# Reshaping a minibinder against CoA pyrophosphatase

The target, a CoA pyrophosphatase from Spirochaetales: MLILLYPEAGELRFPLIQRSSGLNHHANQIGLPGGALEAGERAIEAALRESREELGIDTETVEILRELSPLGLSVSAYTVYPVVGYTGKVPVFCPNTAEVARCFTVPLAELLRPEAIINLTIEDGRQVPAYRLAGEAVWGATAMILSELADLLT

The starting minibinder, 71 residues long: MSFQEEKARYRRLIEEAESPKVKKILFKLLFREVRTEEELEELLEYAEELEREHPEEFRGSGAEFLRRWNQ

This is the structural model for those sequences.
């Protein structure tokens, strides 16, 4: 998965997506671009490949700043390898509608505000910590990844 | 990649960034790669350089980073 930071109007921003696939419980959740590693693929390579496939991002201009902590998803036995990237140019997003229902961008400063953290009641009645970003509820693995980035920066 | 190579890469990115707020975020990401006291000292010197160039955004950053290093 990739957190792509880019400057616009003097502030860093990053894209989030709403997925269109997944007949599972995760359909329509807000997430980061990215997915499973292919055989022999490294986390950085996967993050860049998936960002091209899902959003049409020109990854040749992306500098990889760091890798975040790997995150195990107990439901799928899947491990997420988050990567922080930076590009000095405003990206052009071309969402692949077979995989991505929509793309939107968030100011990094919004993530870093304490008011971004909310308690969310999900469909099974549990309350979970979440972010409200650009009017969207973000929870689960994506919220945990974004929380690690926020901790590095606060 | 070595710390000196990382530092050189981030200095280029920070110098190319137009916004002091962006420069500070990039510096915070570089600071989190520090593993030794020697590397910390080099980054604190760079933080002082950035404070001279952008005092409003970087004032007190050296002390803030020292506190975080001791966590």
């Amino acid at each position: 998965m990739l957190i792509l930071l880019y400057p616009e109007a003097g502030e860093l921003r990053f894209p989030l997506i709403q997925r269109s696939s997944g007949l599972n419980h995760h359909a329509n959740q807000i997430g980061l671009p990215g997915g499973a590693l292919e055989a022999g693929e490294r986390a950085i390579e996967a993050a860049l490949r998936e960002s091209r496939e899902e959003l049409g991002i020109d990854t040749e201009t992306v500098e990889i700043l760091r890798e975040l902590s790997p995150l195990g998803l107990s439901v799928s036995a899947y491990t997420v390898y988050p990567v922080v990237g930076y590009t000095g140019k405003v990206p052009v997003f071309c969402p692949n509608t077979a995989e991505v229902a929509r793309c939107f961008t968030v100011p990094l400063a919004e993530l870093l505000r304490p008011e971004a953290i909310i308690n969310l009641t999900i469909e099974d009645g549990r309350q979970v910590p979440a972010y409200r970003l650009a009017g969207e509820a973000v929870w689960g693995a994506t919220a945990m990844i974004l929380s690690e980035l926020a901790d590095l920066l606060t | 990649m070595s710390f000196q190579e990382e530092k050189a890469r981030y200095r280029r990115l920070i110098e190319e960034a137009e916004s002091p707020k962006v420069k500070k975020i990039l510096f915070k990401l570089l600071f989190r790669e520090v593993r030794t006291e020697e590397e910390l000292e080099e980054l604190l010197e760079y933080a002082e350089e950035l404070e001279r160039e952008h005092p409003e955004e970087f004032r007190g950053s050296g002390a803030e980073f020292l506190r975080r290093w001791n966590q």

The site spans the target's strand residues E11, L12, E63 to R66 and Y86, loop residue G10, and helical leucines L108, L149, L152 and L153. The binder meets it mainly with helices 1 and 2. All structures and binding effects here come from computer models, not measurements.

Each design alters the template, the best binder up to that point. Substituted residues belong to the binder, and the partners they contact belong to the target.

## S2->T/R9->M

Problem: S2 has no lasting partner. R9, in helix 1, forms a salt bridge with E63 and hydrogen-bonds to the I64 backbone. What do threonine and methionine change?

Solution: Predicted affinity increases, and this design becomes the template. M9 lies against E63 and L65, while T2 stays free. Nonpolar contact may repay the lost polar bonds, though neither substitution is tested alone.

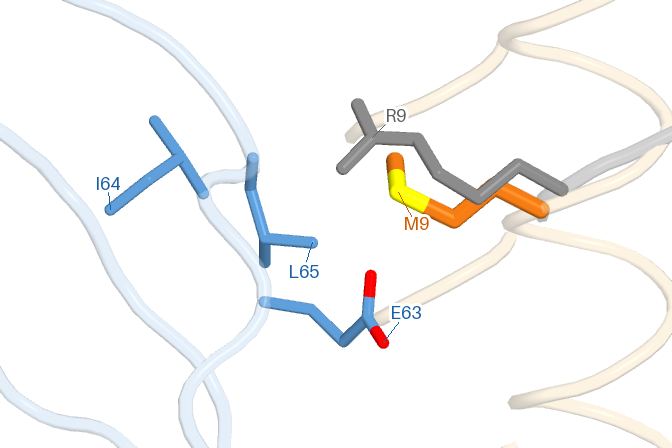
R9->M beside target E63, I64 and L65, with the old side chain gray, the new one orange and target residues blue. These views use one predicted model apiece and draw its polar contacts as dashes; the discussion ignores those that don't recur across predictions.

## V22->W/L29->F

Problem: In helix 2, V22 touches E11 and L12, and L29 touches L153. How do two aromatics fare?

Solution: The design is predicted to bind far more weakly, with no reliable placement. Crowding by either ring is plausible.

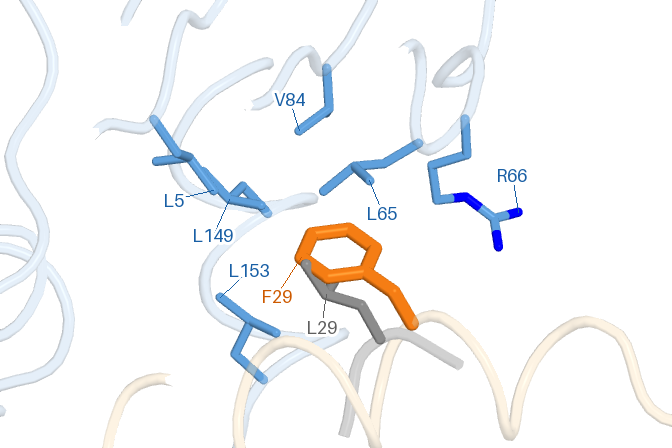
L29->F among target L5, L65, V84, L149 and L153.

## V22->M/R32->Y

Problem: V22 rests against E11 and L12, and R32, further along helix 2, against L152. What follows from methionine and tyrosine?

Solution: Predicted affinity decreases sharply. M22 additionally reaches P7 and G10, and Y32 keeps L152, but the binder shifts and its L13 loses target E63. The longer residue at 22 may displace the helix.

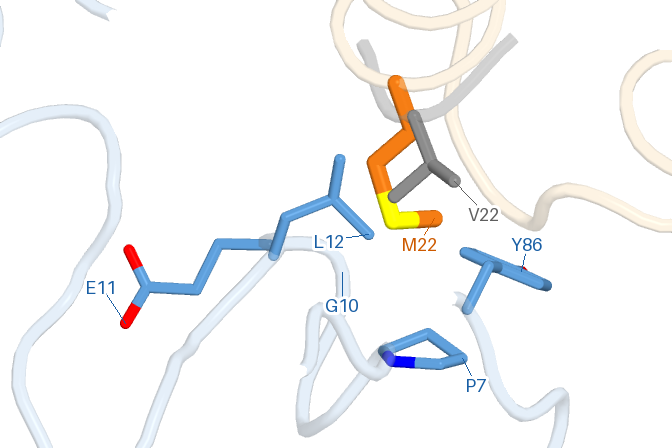
V22->M with target P7, G10, E11, L12 and Y86.

## R12->Y/L29->I

Problem: R12, in helix 1, pairs with E63, while L29 meets L153. Can tyrosine and isoleucine stand in?

Solution: Much weaker binding is predicted, and the docking is uncertain. Tyrosine cannot form the salt bridge, and isoleucine branches nearer the backbone; either could matter.

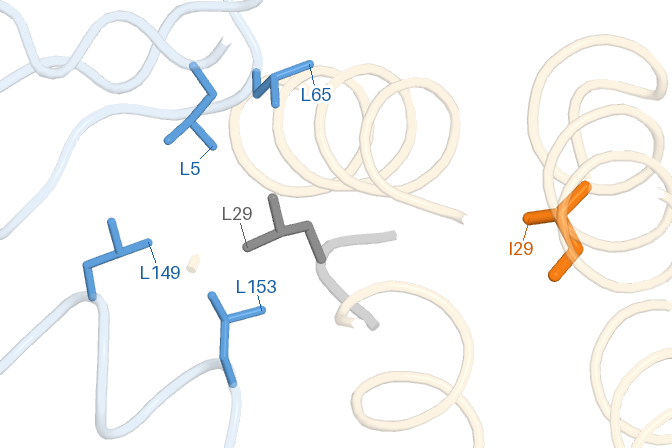
L29->I overlaid on the template's pose, near target L5, L65, L149 and L153.

## K28->L/L29->R

Problem: K28 hydrogen-bonds to the backbone of L153, which L29 also touches. What if these neighbors become leucine and arginine?

Solution: Predicted affinity decreases greatly, and no dependable pose emerges. The pair removes a hydrogen-bond donor and brings charge to a hydrophobic patch, both probably costly.

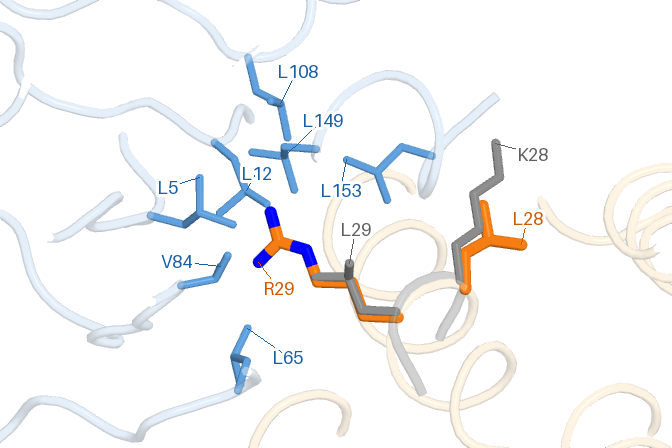
K28->L/L29->R overlaid on the template's pose, near target L5, L12, L65, L149 and L153.

## R32->E/E33->R

Problem: R32 leans on L152, and E33 forms a salt bridge with target R66. What does swapping their charges do?

Solution: Predicted affinity holds about level, and the template stays. E32 still touches L152, while R33 sits near the like-charged R66. The salt bridge seems dispensable, perhaps because water screens these charges.

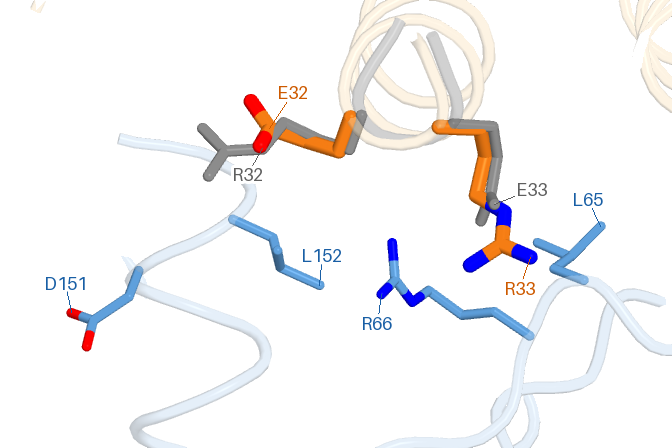
R32->E/E33->R beside target L65, R66, D151 and L152.

## V22->L/L29->R

Problem: V22 contacts E11 and L12, and L29 contacts L153. How does leucine at 22 combine with arginine at 29?

Solution: This design is predicted to bind much more weakly and lacks a trustworthy pose. Charge among the target's leucines is again a suspect, as is extra bulk at 22.

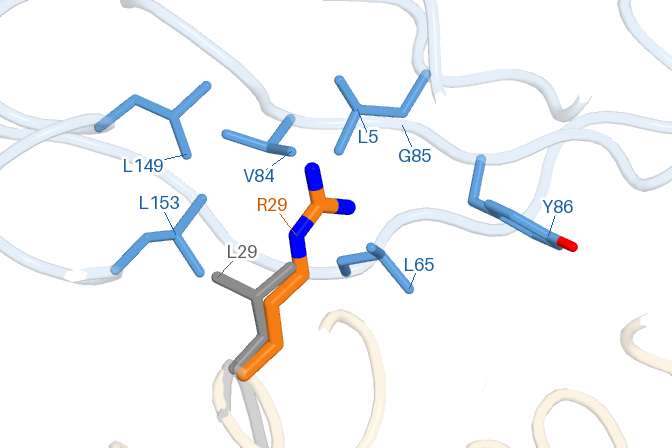
L29->R overlaid on the template's pose, near target L5, L65, V84, L149 and L153.

## Y10->W/L29->W

Problem: Y10, in helix 1, touches L65 and hydrogen-bonds to its backbone; L29 touches L153. What happens with tryptophan at both?

Solution: Predicted affinity decreases steeply, leaving the binder's placement unresolved. Two large rings may not fit around target L65.

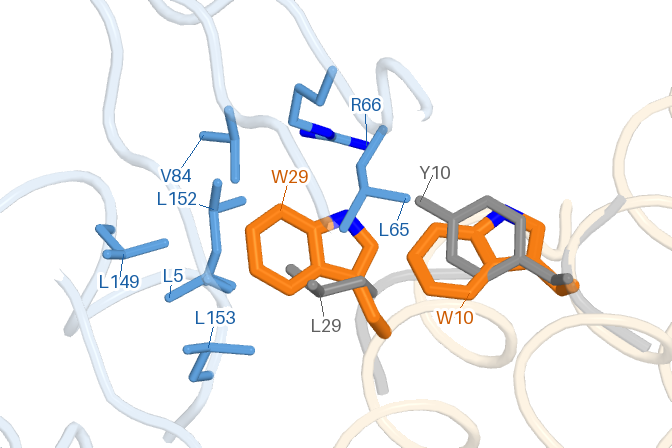
Y10->W/L29->W among target L5, L65, R66, L149 and L153.

## L13->N/K28->W

Problem: L13, in helix 1, lies against E63 and Y86, and K28 bonds to the L153 backbone. What do asparagine and tryptophan bring?

Solution: Binding is predicted to be far weaker. N13 instead hydrogen-bonds to the G10 backbone, and W28 finds no regular partner. That new bond apparently cannot replace the original contacts.

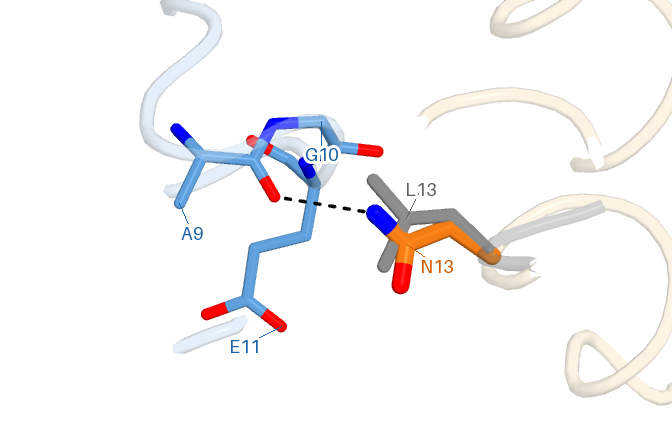
L13->N near target A9, G10 and E11, with the old binder overlaid on the new pose.

## V22->R/L29->I

Problem: V22 sits against E11 and L12, and L29 against L153. Where do arginine and isoleucine lead?

Solution: A large decrease in affinity is predicted, without a credible pose. Although arginine could in principle pair with E11, position 22 may lack room for it. I29 may also contribute.

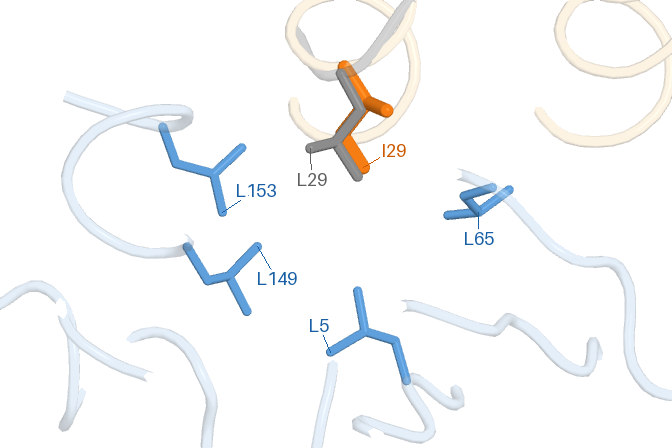
L29->I overlaid on the template's pose, beside target L5, L65, L149 and L153.

## R12->E/I25->F

Problem: R12 pairs with E63, and I25, in helix 2, touches target L12 and L153. What is the effect of glutamate and phenylalanine?

Solution: Predicted affinity decreases markedly. E12 disengages, as might be expected opposite another acid. F25 keeps target L12 but trades L153 for L112, suggesting that the ring sits differently among the leucines.

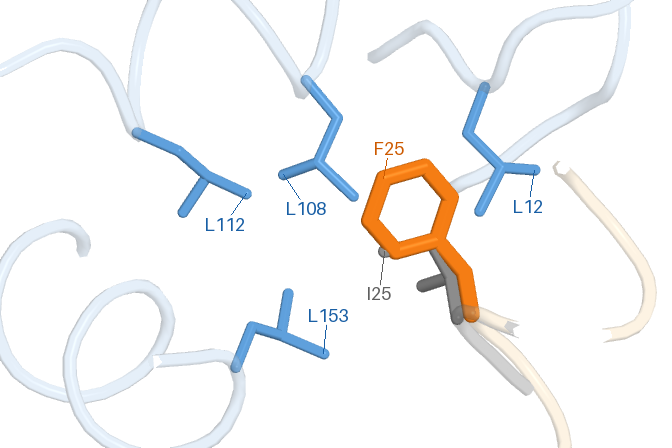
I25->F among target L12, L108, L112 and L153.

## L13->P/L29->V

Problem: L13 meets E63 and Y86, and L29 meets L153. How does the binder respond to proline and valine?

Solution: It is predicted to bind far more weakly, with no convincing docking. Proline probably disturbs helix 1, and valine may fall short of the target's leucines.

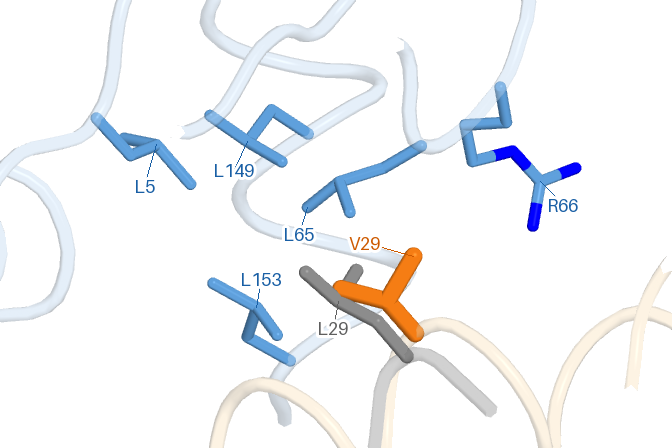
L29->V near target L5, L65, R66, L149 and L153.

## Y10->E/R68->M

Problem: Y10 touches L65 and bonds to its backbone; R68, in helix 4, bonds to the T154 backbone. What do glutamate and methionine do here?

Solution: Predicted affinity is essentially unchanged, so the template stands. E10 only grazes L65, and M68 brushes L152 and T154. Binder R32 gains hydrogen bonds to the D151 and L152 backbones, possibly compensating.

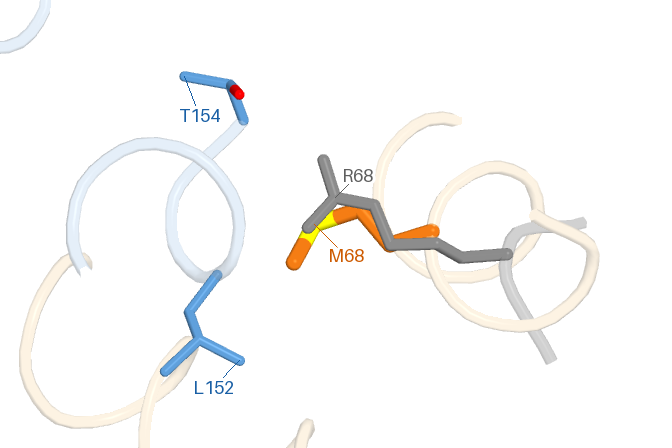
R68->M beside target L152 and T154.

## L29->F/R68->K

Problem: L29 touches L153, and R68 bonds to the T154 backbone. How does phenylalanine fare alongside lysine?

Solution: The design is predicted to bind about as tightly as the template, which is retained. F29 nestles among L5, L65, R66, V84, L149 and L153. K68 keeps its bond, and binder R32 gains one to the L152 backbone. Phenylalanine can evidently fit, which points to W22 as the likelier problem in V22->W/L29->F.

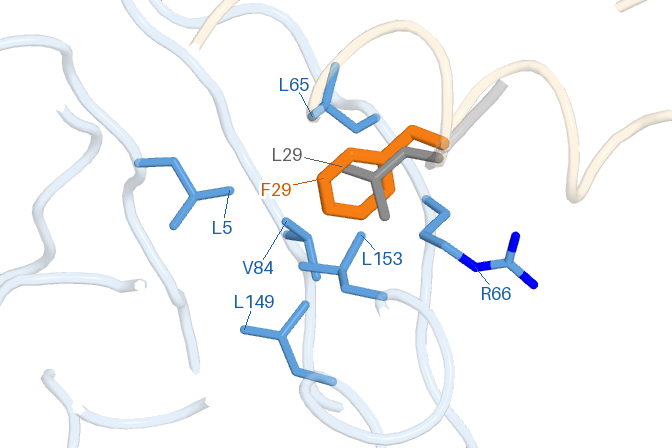
L29->F amid target L5, L65, R66, V84, L149 and L153.

## I25->V/L66->R

Problem: I25 touches target L12 and L153, while binder L66, in helix 4, has no persistent partner. What comes of valine and arginine?

Solution: This design is predicted to bind more tightly and becomes the template. V25 contacts L12, L108 and L153, and the new arginine stays free. Binder L29 gains L152, and R32 bonds to the D151 and L152 backbones. Valine may let helix 2 settle closer, though the substitutions cannot be credited separately.

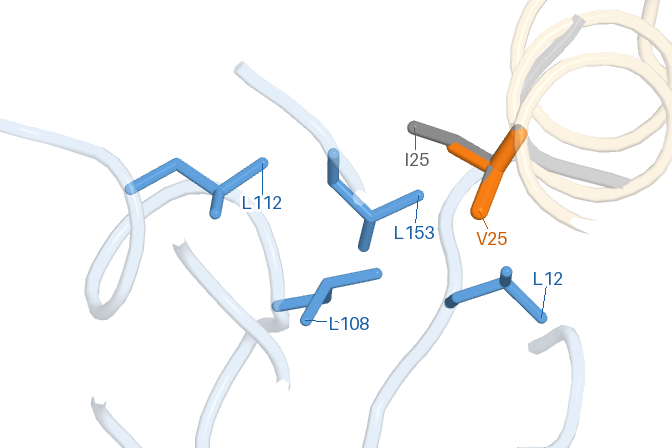
I25->V among target L12, L108, L112 and L153.

## M1->R/E57->M

Problem: Loop residues M1 and E57 make no sustained target contact. Do arginine and methionine alter binding?

Solution: Predicted affinity scarcely moves, and neither is kept. R1 hydrogen-bonds to the I64 and L65 backbones, M57 stays free, and binder L29 loses L152. Gain and loss may cancel.

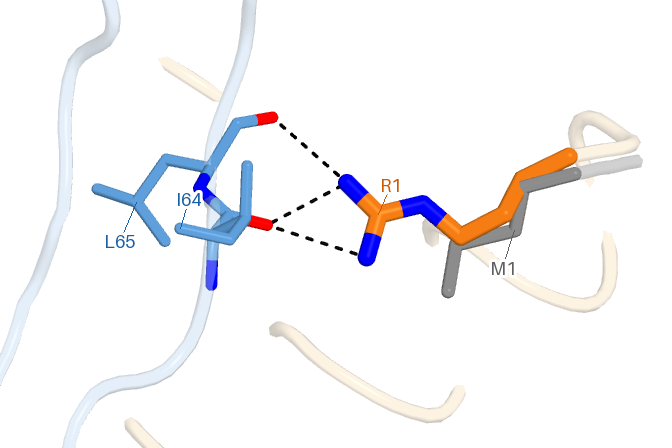
M1->R beside target I64 and L65.

## M1->R/E38->G

Problem: Neither M1 nor E38, in helix 3, engages the target. What does arginine do when paired with glycine?

Solution: Similar binding is predicted, and the template remains. R1 forms the same backbone bonds, while G38 has no partner. Bonds from a flexible terminus may be worth little.

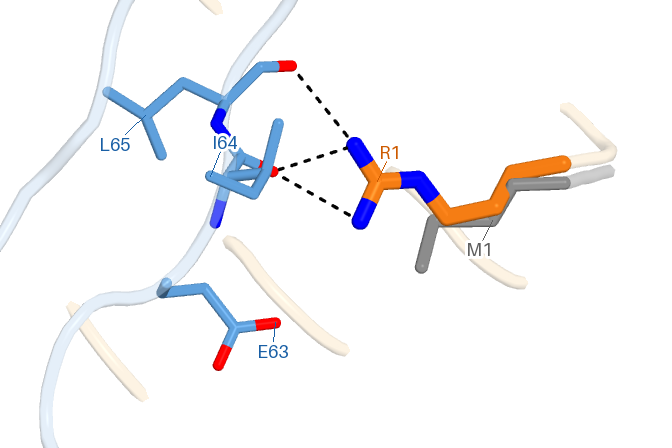
M1->R near target E63, I64 and L65.

## K24->F/E48->R

Problem: K24, in helix 2, and E48, in helix 3, have no settled target partners. Do phenylalanine and arginine make a difference?

Solution: Predicted affinity stays much the same, and the template is unchanged. Neither new side chain engages the target, which probably explains it.

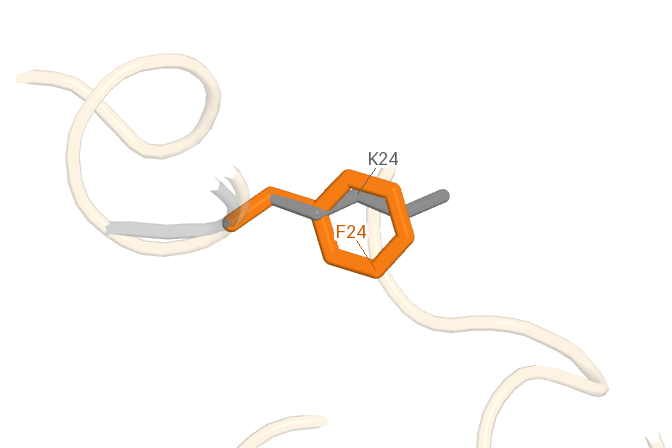
K24->F, with no target residue close enough to be drawn.

## What this target wants

The best design carries S2->T/R9->M/I25->V/L66->R. It is predicted to bind far more tightly than the start, with a confidently modelled interface, although M9 is no longer among its regular contacts.

Its sequence: MTFQEEKAMYRRLIEEAESPKVKKVLFKLLFREVRTEEELEELLEYAEELEREHPEEFRGSGAEFRRRWNQ

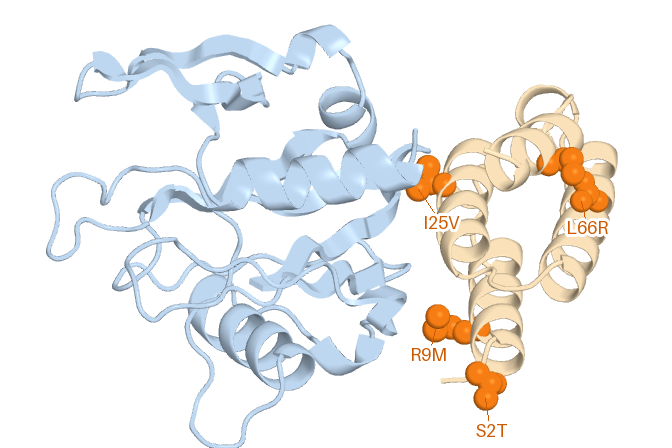
The final complex, with the target pale blue, the binder pale orange and side chains that differ from the start as orange spheres.

The predictions favor a hydrophobic face on binder helix 2: compact valines at 22 and 25, leucine at 26 against target Y86, and leucine at 29 against target L152 and L153, where phenylalanine is also tolerated. In helix 1 they favor L13 against target Y86 and R12 opposite target E63. Binder K28 and R32 add hydrogen bonds to the backbone at the end of the target's last helix. Binder positions 10, 32, 33 and 68 accept some change, and extra bonds from position 1 bring no predicted gain.

Because substitutions come in pairs, the warnings are inferences. The predictions argue against larger residues at binder position 22, an aromatic at 25, and arginine, tryptophan or beta-branched residues at 29. They also discourage asparagine or proline at 13 and removing the positive side chains at 12 and 28.